# Side-chain changes in a minibinder against a DUF4238 protein

The target is a DUF4238 domain-containing protein from Bacillota.

Target sequence: MYKKFVLRLSEEKYQRLVSMSGEKSLNQYINEVLDSHILQIEGRNTQMEKVVIGEMKHSDLREAVVVTQQPWFMEILDKYNLYFFSPNRIVSPMMSLLFYGDSDCDPPKSISRFGKVSHIYRYVTREDLDSIPEMQGILNDPQFADEILSWDKYQIAVLSEVTLLQNPIPLTEEYKNHPRIIVNRTTTFAKLLSAKKIDDLFN

Starting binder sequence: LNIKKKMALFKARFGNSLAAYLVFLEYLIGQVEEEIEKNDTPELRRQLRALKKDYKRAERRYRREKRARQ

In silico complex, binder last:
């Protein structure tokens, strides 16, 4: 659920924010700035952190989270059991990830893969990568290494193992509402066990 | 509630995946623990012990199979 409020700004501040937002909506830009500020205050010690899912109470964990994958990232997932969250927003931890492949994936427009989350590395810099055992294979892989090393910061989920679903969960044309981009949306195991289409995972 | 039905649904979705099974057992254990908080019965306690035993067995098998692939 999202909250609404009225933000009153001086004309000067408004114009400066519009200029800084570039191609993003002002609402999107302000939320990104607020997320970065919250992260800075909560994580003023910017050292790399390892969140071990098996050490957490189940009540503190999201059961399953749907994330979107492009083909390049799906190859990384299959080969290295890694998923990269945006480093700019610390994610609430989860027991598992459901991987929705986009129209270019095989199979397209469906959830075909499930991953048990072992741990999440937060606040990762490029220098920190050398200390992450799970990253050593991909950092020596010329298919992936250069692009990954071009990034400044990382938030990395390590999967215990990636499982192919017996039958992918599709996005179907019969969906009553508009097709939706599925990004970082939470679902339950009860829904996951019985879903026949992606809409069944969400209300 | 109905663990037998949930096991059938699990197999239809995930087949024989041990990694997915471990997550599923964690979910079931959490469900039973929640029921015990509401109404603690000997039957629920037996069910919880059985699920925990199954989890331990599945975890050992998972580690053996993962090591064998290395």
């Amino acid at each position: 659920m999202y909250k609404k409020f009225v933000l009153r700004l001086s004309e000067e501040k408004y114009q400066r924010l519009v200029s800084m937002s570039g191609e993003k909506s002002l609402n999107q830009y302000i939320n990104e700035v607020l997320d970065s500020h919250i992260l800075q205050i909560e994580g003023r010690n910017t050292q790399m952190e390892k969140v071990v899912i098996g050490e957490m109470k189940h009540s503190d964990l999201r059961e399953a989270v749907v994330v979107t994958q492009q083909p390049w990232f799906m190859e990384i997932l299959d080969k290295y059991n890694l998923y990269f969250f945006s480093p700019n927003r610390i994610v609430s931890p989860m027991m598992s990830l459901l991987f929705y492949g986009d129209s270019d994936c095989d199979p397209p427009k469906s959830i075909s893969r499930f991953g048990k989350v072992s741990h999440i590395y937060r606040y990762v810099t490029r220098e920190d990568l050398d200390s992450i055992p799970e990253m050593q294979g991909i950092l020596n892989d010329p298919q992936f290494a250069d692009e990954i090393l071009s990034w400044d910061k990382y938030q990395i989920a390590v999967l215990s193992e990636v499982t192919l679903l017996q039958n992918p969960i599709p996005l179907t044309e019969e969906y009553k509402n508009h097709p939706r981009i599925i990004v970082n949306r939470t679902t339950t195991f009860a829904k996951l066990l019985s879903a026949k289409k992606i809409d069944d995972l969400f209300n | 509630l109905n663990i037998k039905k949930k096991m059938a649904l699990f197999k239809a979705r995930f087949g024989n995946s041990l990694a997915a099974y471990l997550v599923f057992l964690e979910y079931l254990i959490g469900q039973v623990e929640e029921e015990i908080e509401k109404n603690d019965t000997p039957e629920l306690r037996r069910q919880l012990r059985a699920l925990k035993k199954d989890y331990k067995r599945a975890e050992r098998r998972y580690r053996r199979e993962k090591r064998a692939r290395q």

However plausible they look, all structures and binding effects described here are computed and have not been measured.

## 1. R13S

R13S is predicted to be very harmful. In the parent sequence, R13 on the binder's first helix lies against target L165 and I169 and hydrogen-bonds to the backbone of target L192 and A195. Its own backbone pairs with that of target Q166. With serine, no reliable bound arrangement emerges, probably because so short a side chain supplies neither arginine's nonpolar stalk nor its far-reaching polar tip. The parent sequence is kept.

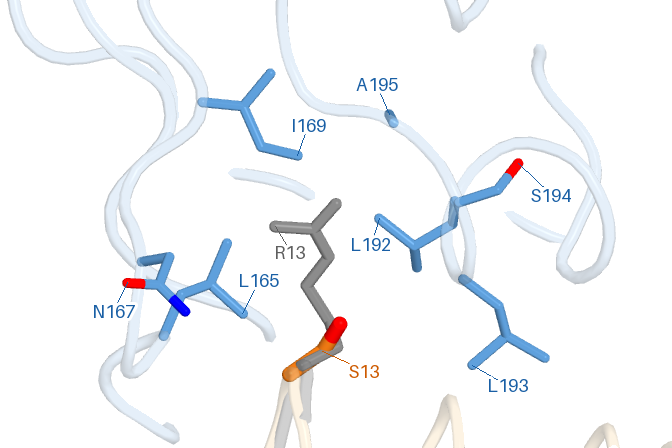
R13S, with the old side chain gray, the new one orange, and target residues including L165, I169, L192 and A195 blue. Throughout, dashed lines are the polar contacts of just the one model drawn; a bond that most other predictions lack is treated as absent in the text.

## 2. L9F + S17G + A20E

Together, L9F + S17G + A20E are predicted to be severely harmful, leaving the binder without a credible placement. In the parent sequence, binder L9 touches target L193, loop residue S17 hydrogen-bonds to target T163, and A20 on the second helix rests against target F114. Glycine removes a hydroxyl, and glutamate brings charge and bulk to an aromatic surface. Either could hurt, as could the larger F9, but their effects cannot be separated.

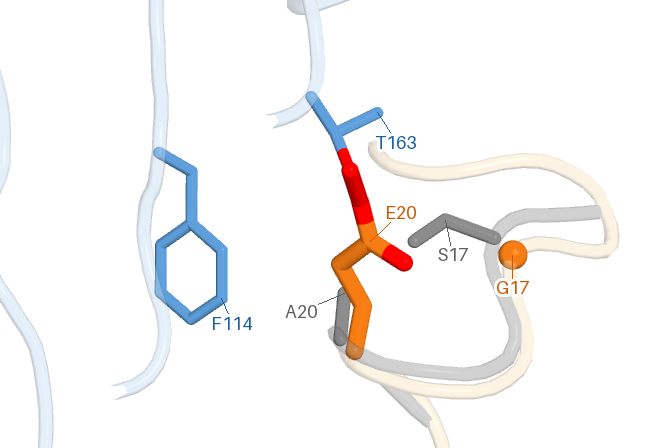
A20E and S17G beside target F114 and T163.

## 3. Y27T

The single change Y27T is predicted to be very helpful. Tyrosine, on the binder's second helix, contacts target F189; threonine keeps that contact and adds target E63 and M95. Elsewhere, binder F10 reaches target F189, A19 meets target K116, and Y62 gains a hydrogen bond to target S160. Such scattered gains suggest that removing the bulky ring lets the whole binder settle more snugly. This variant becomes the parent sequence.

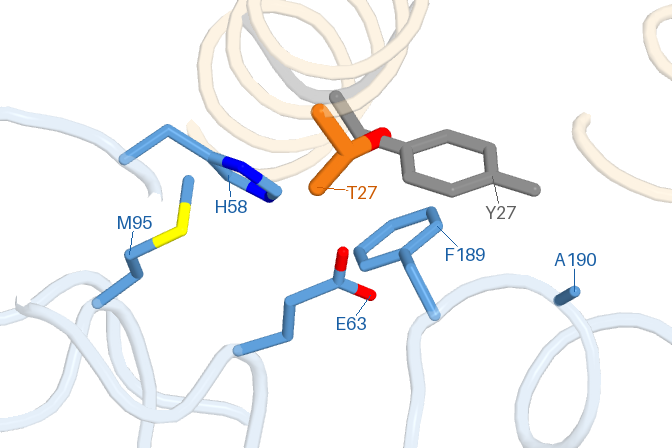
Y27T with target H58, E63, M95, F189 and A190.

## 4. L9V + A20L + R69L

L9V + A20L + R69L is predicted to be strongly harmful and is set aside. Beforehand, binder L9 grazes target L193, A20 sits against target F114, and R69 on the third helix forms a salt bridge with target E161. Afterwards, the complex is too uncertain to read. Both larger replacements for A20 have now accompanied this result, hinting at limited room beside F114, although neither is tested alone.

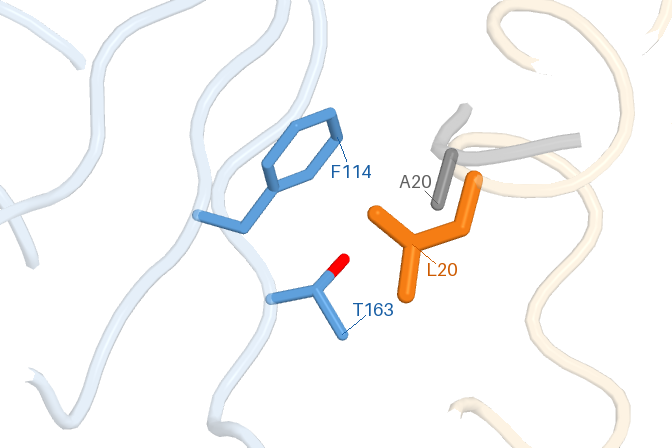
A20L next to target F114 and T163.

## 5. A19G

On its own, A19G is predicted to be harmful. Alanine on the binder's second helix contacts target K116 and E161, whereas glycine hardly reaches them, and the salt bridge from binder R69 to E161 also disappears. The methyl group probably fills a small space, and alanine also favors a helix more than glycine does. A19 stays.

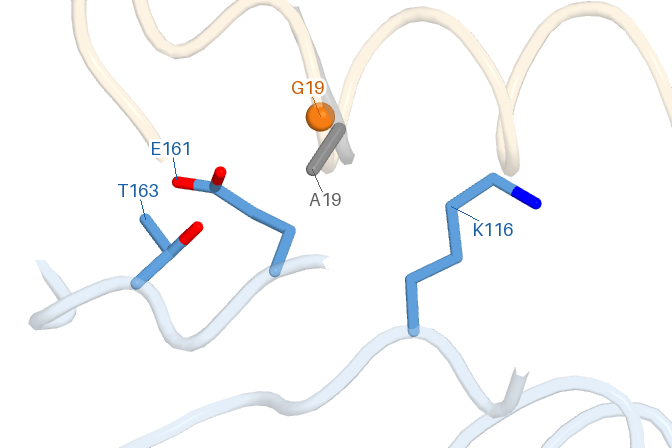
A19G near target K116, E161 and T163.

## 6. R13L + K53R + E59K

The combination R13L + K53R + E59K is predicted to be harmful and is not adopted. Binder L13 retains the backbone hydrogen bond with target Q166 and touches target L165, L192 and L193. However, it gives up target I169 and the hydrogen bonds to the backbone of N167, L192 and A195. Binder positions 53 and 59 make no lasting target contact before or after, so R13L is the likeliest cause. Leucine seems to replace only the nonpolar part of arginine's role.

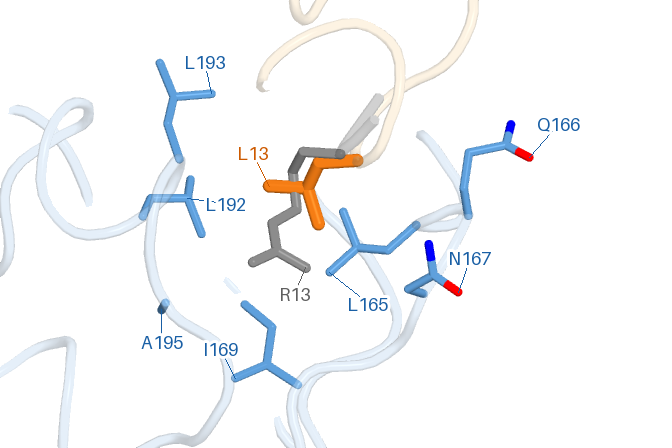
R13L among target residues including L165, Q166, I169, L192 and A195.

## 7. G15D + L22Q + E34Y

G15D + L22Q + E34Y is predicted to be harmless, ranking about level with the parent sequence, which is retained. In the binder's loop, D15 makes fuller contact with target Q166 than glycine does. On the second helix, Q22 preserves leucine's contact with target K116, while Y34 loses glutamate's hydrogen bond to target H58. Binder R13 and Y62 also shed some interactions. Gains and losses may cancel, or each may matter little.

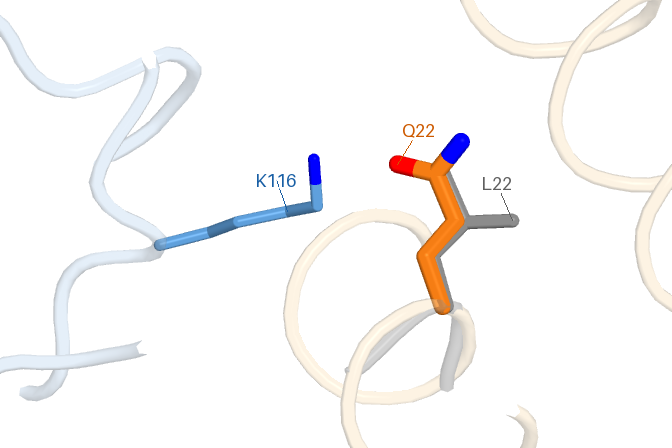
L22Q alongside target K116.

## 8. L9M + G30A + R69L

As a set, L9M + G30A + R69L is predicted to be helpful. Where binder L9 only brushes target L193, the longer, flexible methionine lies against both L193 and S194. A30 on the second helix firms up a marginal contact with target H58, and binder Y62 gains contact with target S160. L69 loses the salt bridge to target E161, which therefore appears dispensable here. Better packing at positions 9 and 30 plausibly explains the gain, though neither is isolated. All three changes enter the parent sequence.

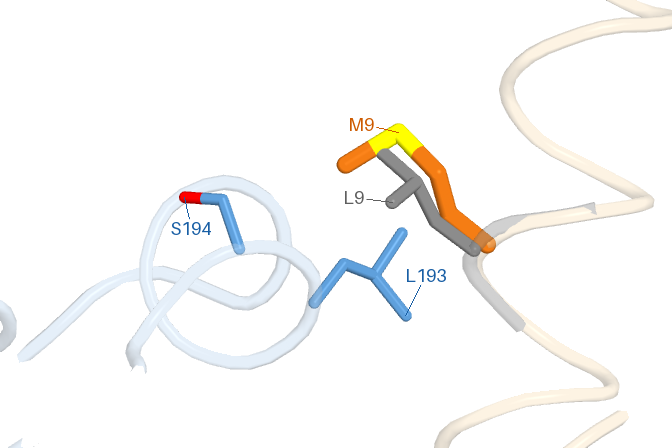
L9M with target L193 and S194.

## 9. G15H + S17Y + A30N

This variant, G15H + S17Y + A30N, is predicted to be very harmful and yields no trustworthy complex. In the parent sequence, binder G15 skims target Q166, S17 hydrogen-bonds to target T163, and A30 touches target H58. Tyrosine carries its hydroxyl much farther from the backbone than serine, so it probably cannot make the same bond. Histidine and asparagine also add bulk and may share the blame. None is carried forward.

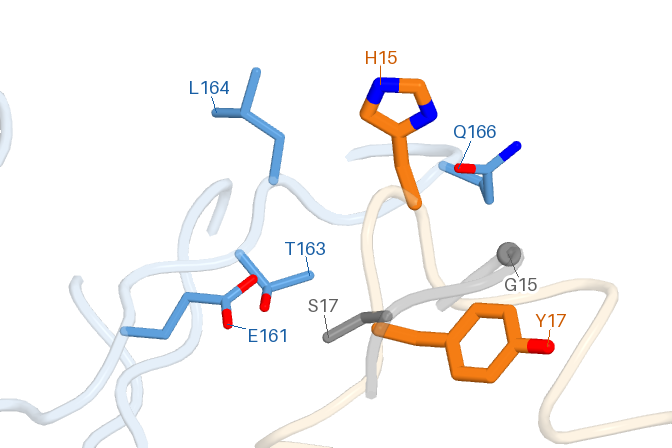
G15H and S17Y, overlaid on the parent sequence's pose, with target E161, T163, L164 and Q166.

## 10. T27Y

Restoring tyrosine with T27Y is predicted to be strongly harmful. The ring touches target F189 and A190, but threonine's contact with target E63 is gone. Binder F10 also loses target F189, V23 loses target M95, and Y62 loses a hydrogen bond to target S160. This largely mirrors variant 3 and supports the idea that bulk here disturbs the seating of the whole binder. T27 remains.

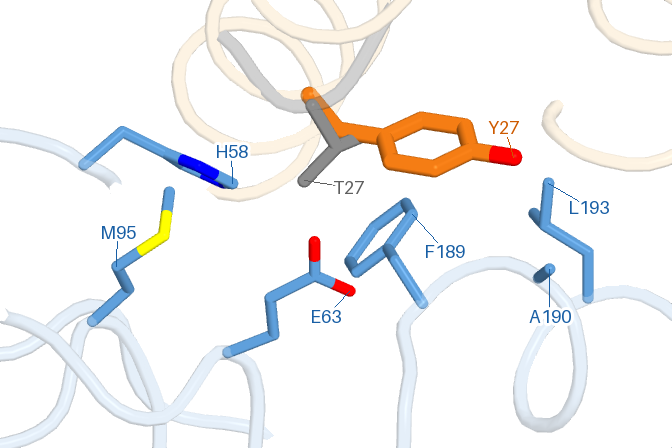
T27Y amid target H58, E63, M95, F189, A190 and L193.

## 11. R13S + G15Q + T27E

R13S + G15Q + T27E is predicted to be severely harmful, with no dependable binding geometry, and is dropped. R13S, already very damaging alone in variant 1, removes the side chain that reaches the backbone of target L192 and A195. T27E may add repulsion by placing a negative charge near target E63. Any effect of binder Q15 beside target Q166 is masked.

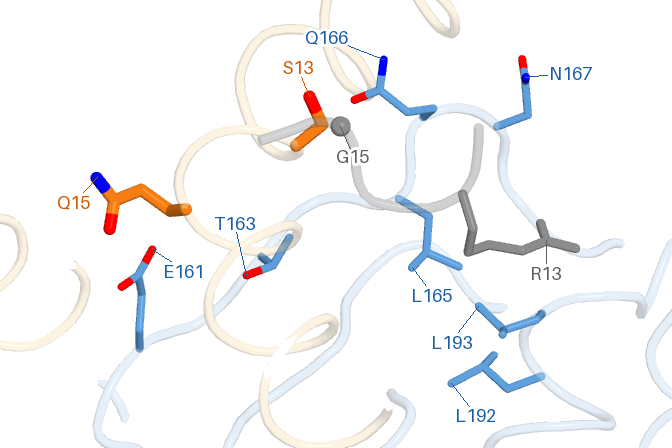
R13S and G15Q, overlaid on the parent sequence's pose, with target residues including L165, Q166 and L192.

## 12. M9S + F14S + F24I

Combining M9S + F14S + F24I is predicted to be very harmful, so the parent sequence stands. Binder F14, on the first helix, normally nestles among target F114, L165, F189, L192 and L193. Binder M9 and F24 also cover L193, with F24 extending to F189. The variant has no convincing bound position, probably because it strips so much nonpolar surface from this hydrophobic patch at once.

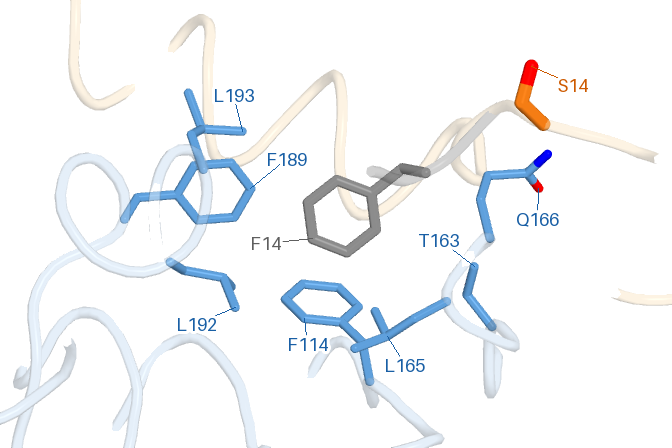
F14S with target residues including F114, L165, F189, L192 and L193.

## 13. M9T + G15Y + F24L

The changes M9T + G15Y + F24L are predicted to be strongly harmful and are not kept. Binder T9 loses target S194 and scarcely reaches L193, while L24 keeps target F189 but loses L193. Binder Y15 gains contact with target Q166, evidently without compensating. The shared retreat from L193 suggests that covering this leucine matters, although tyrosine could also strain the binder's loop.

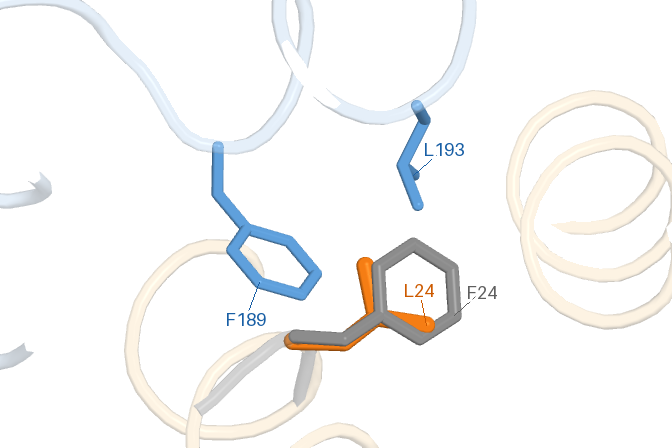
F24L beside target F189 and L193.

## 14. R13L + S17N + A30G

R13L + S17N + A30G is predicted to be very harmful, and the parent sequence is unchanged. Leucine cannot make arginine's side-chain hydrogen bonds, asparagine may fit target T163 less well than serine, and glycine removes the methyl group facing target H58. Variant 6 still gives a defined complex with R13L, whereas this one does not, suggesting that S17N, A30G or both add to the damage, though the parent sequences differ.

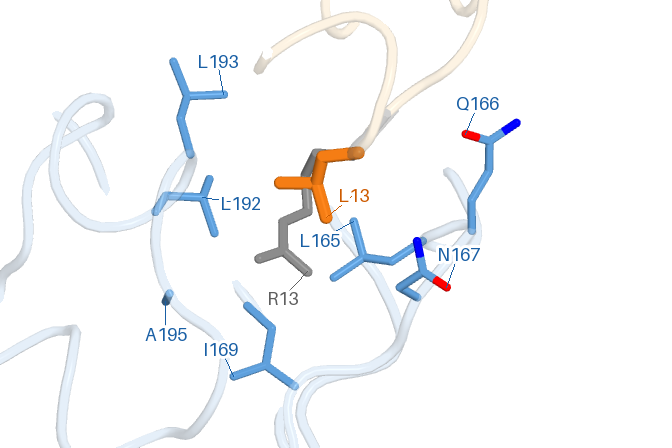
R13L near target residues including L165, N167, I169, L192 and A195.

## 15. M9N + F14W + L22E

Taken together, M9N + F14W + L22E are predicted to be severely harmful and are discarded. The binder cannot be placed with confidence, so any explanation rests on the old contacts. Tryptophan may be too large for the space among target F114, L165 and L192, and asparagine is a poor chemical match for target L193. Glutamate at binder position 22 could in principle pair with target K116, but its effect is unknown.

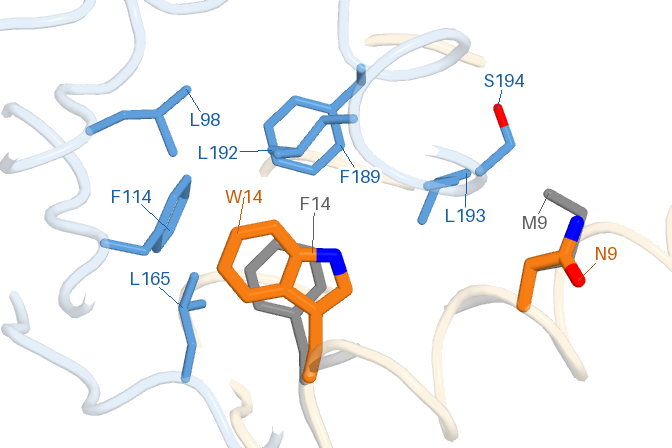
F14W and M9N with target residues including F114, L165, L192, L193 and S194.

## What this target wants from a binder

The best design is variant 8, which carries L9M + Y27T + G30A + R69L relative to the start. It ranks far above the starting sequence, and its interface is confidently predicted.

Final binder sequence: LNIKKKMAMFKARFGNSLAAYLVFLETLIAQVEEEIEKNDTPELRRQLRALKKDYKRAERRYRREKRALQ

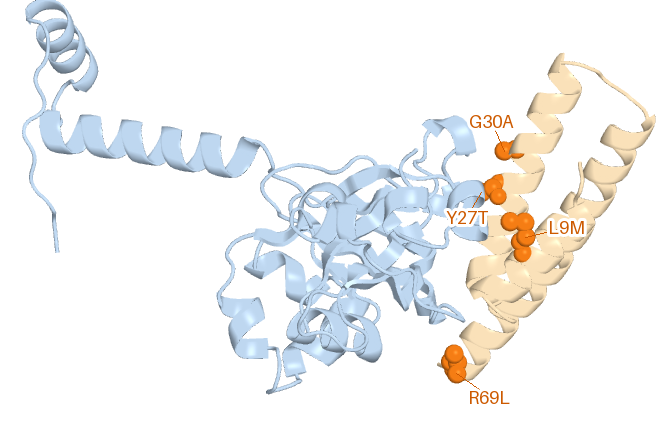
The whole final complex, with the target pale blue, the binder pale orange, and the side chains changed by L9M + Y27T + G30A + R69L as orange spheres.

The predictions favor a hydrophobic binder face over target F114, L165, F189, L192 and L193. Binder F14 lies at its center, supported by F10, V23, F24 and a long, flexible M9. This preference rests on modelled contacts and combined changes, so individual contributions are uncertain. Beside that face, the predictions favor binder R13, which combines nonpolar contact with hydrogen bonds to the target backbone. Binder S17 adds a hydrogen bond to target T163, while Y62 and K66 bond to target S160.

Along the binder's second helix, small side chains are favored at several positions. The evidence is clearest for threonine over tyrosine at 27 and alanine over glycine at 19, and is suggestive for alanine at 20 and 30. Binder positions 15, 22, 34 and 69 tolerate at least some change.

The predictions argue against replacing R13 with serine or leucine, or placing tyrosine at 27. More tentatively, they discourage enlarging A20, replacing S17, resizing F14, or shortening the side chains that cover target L193.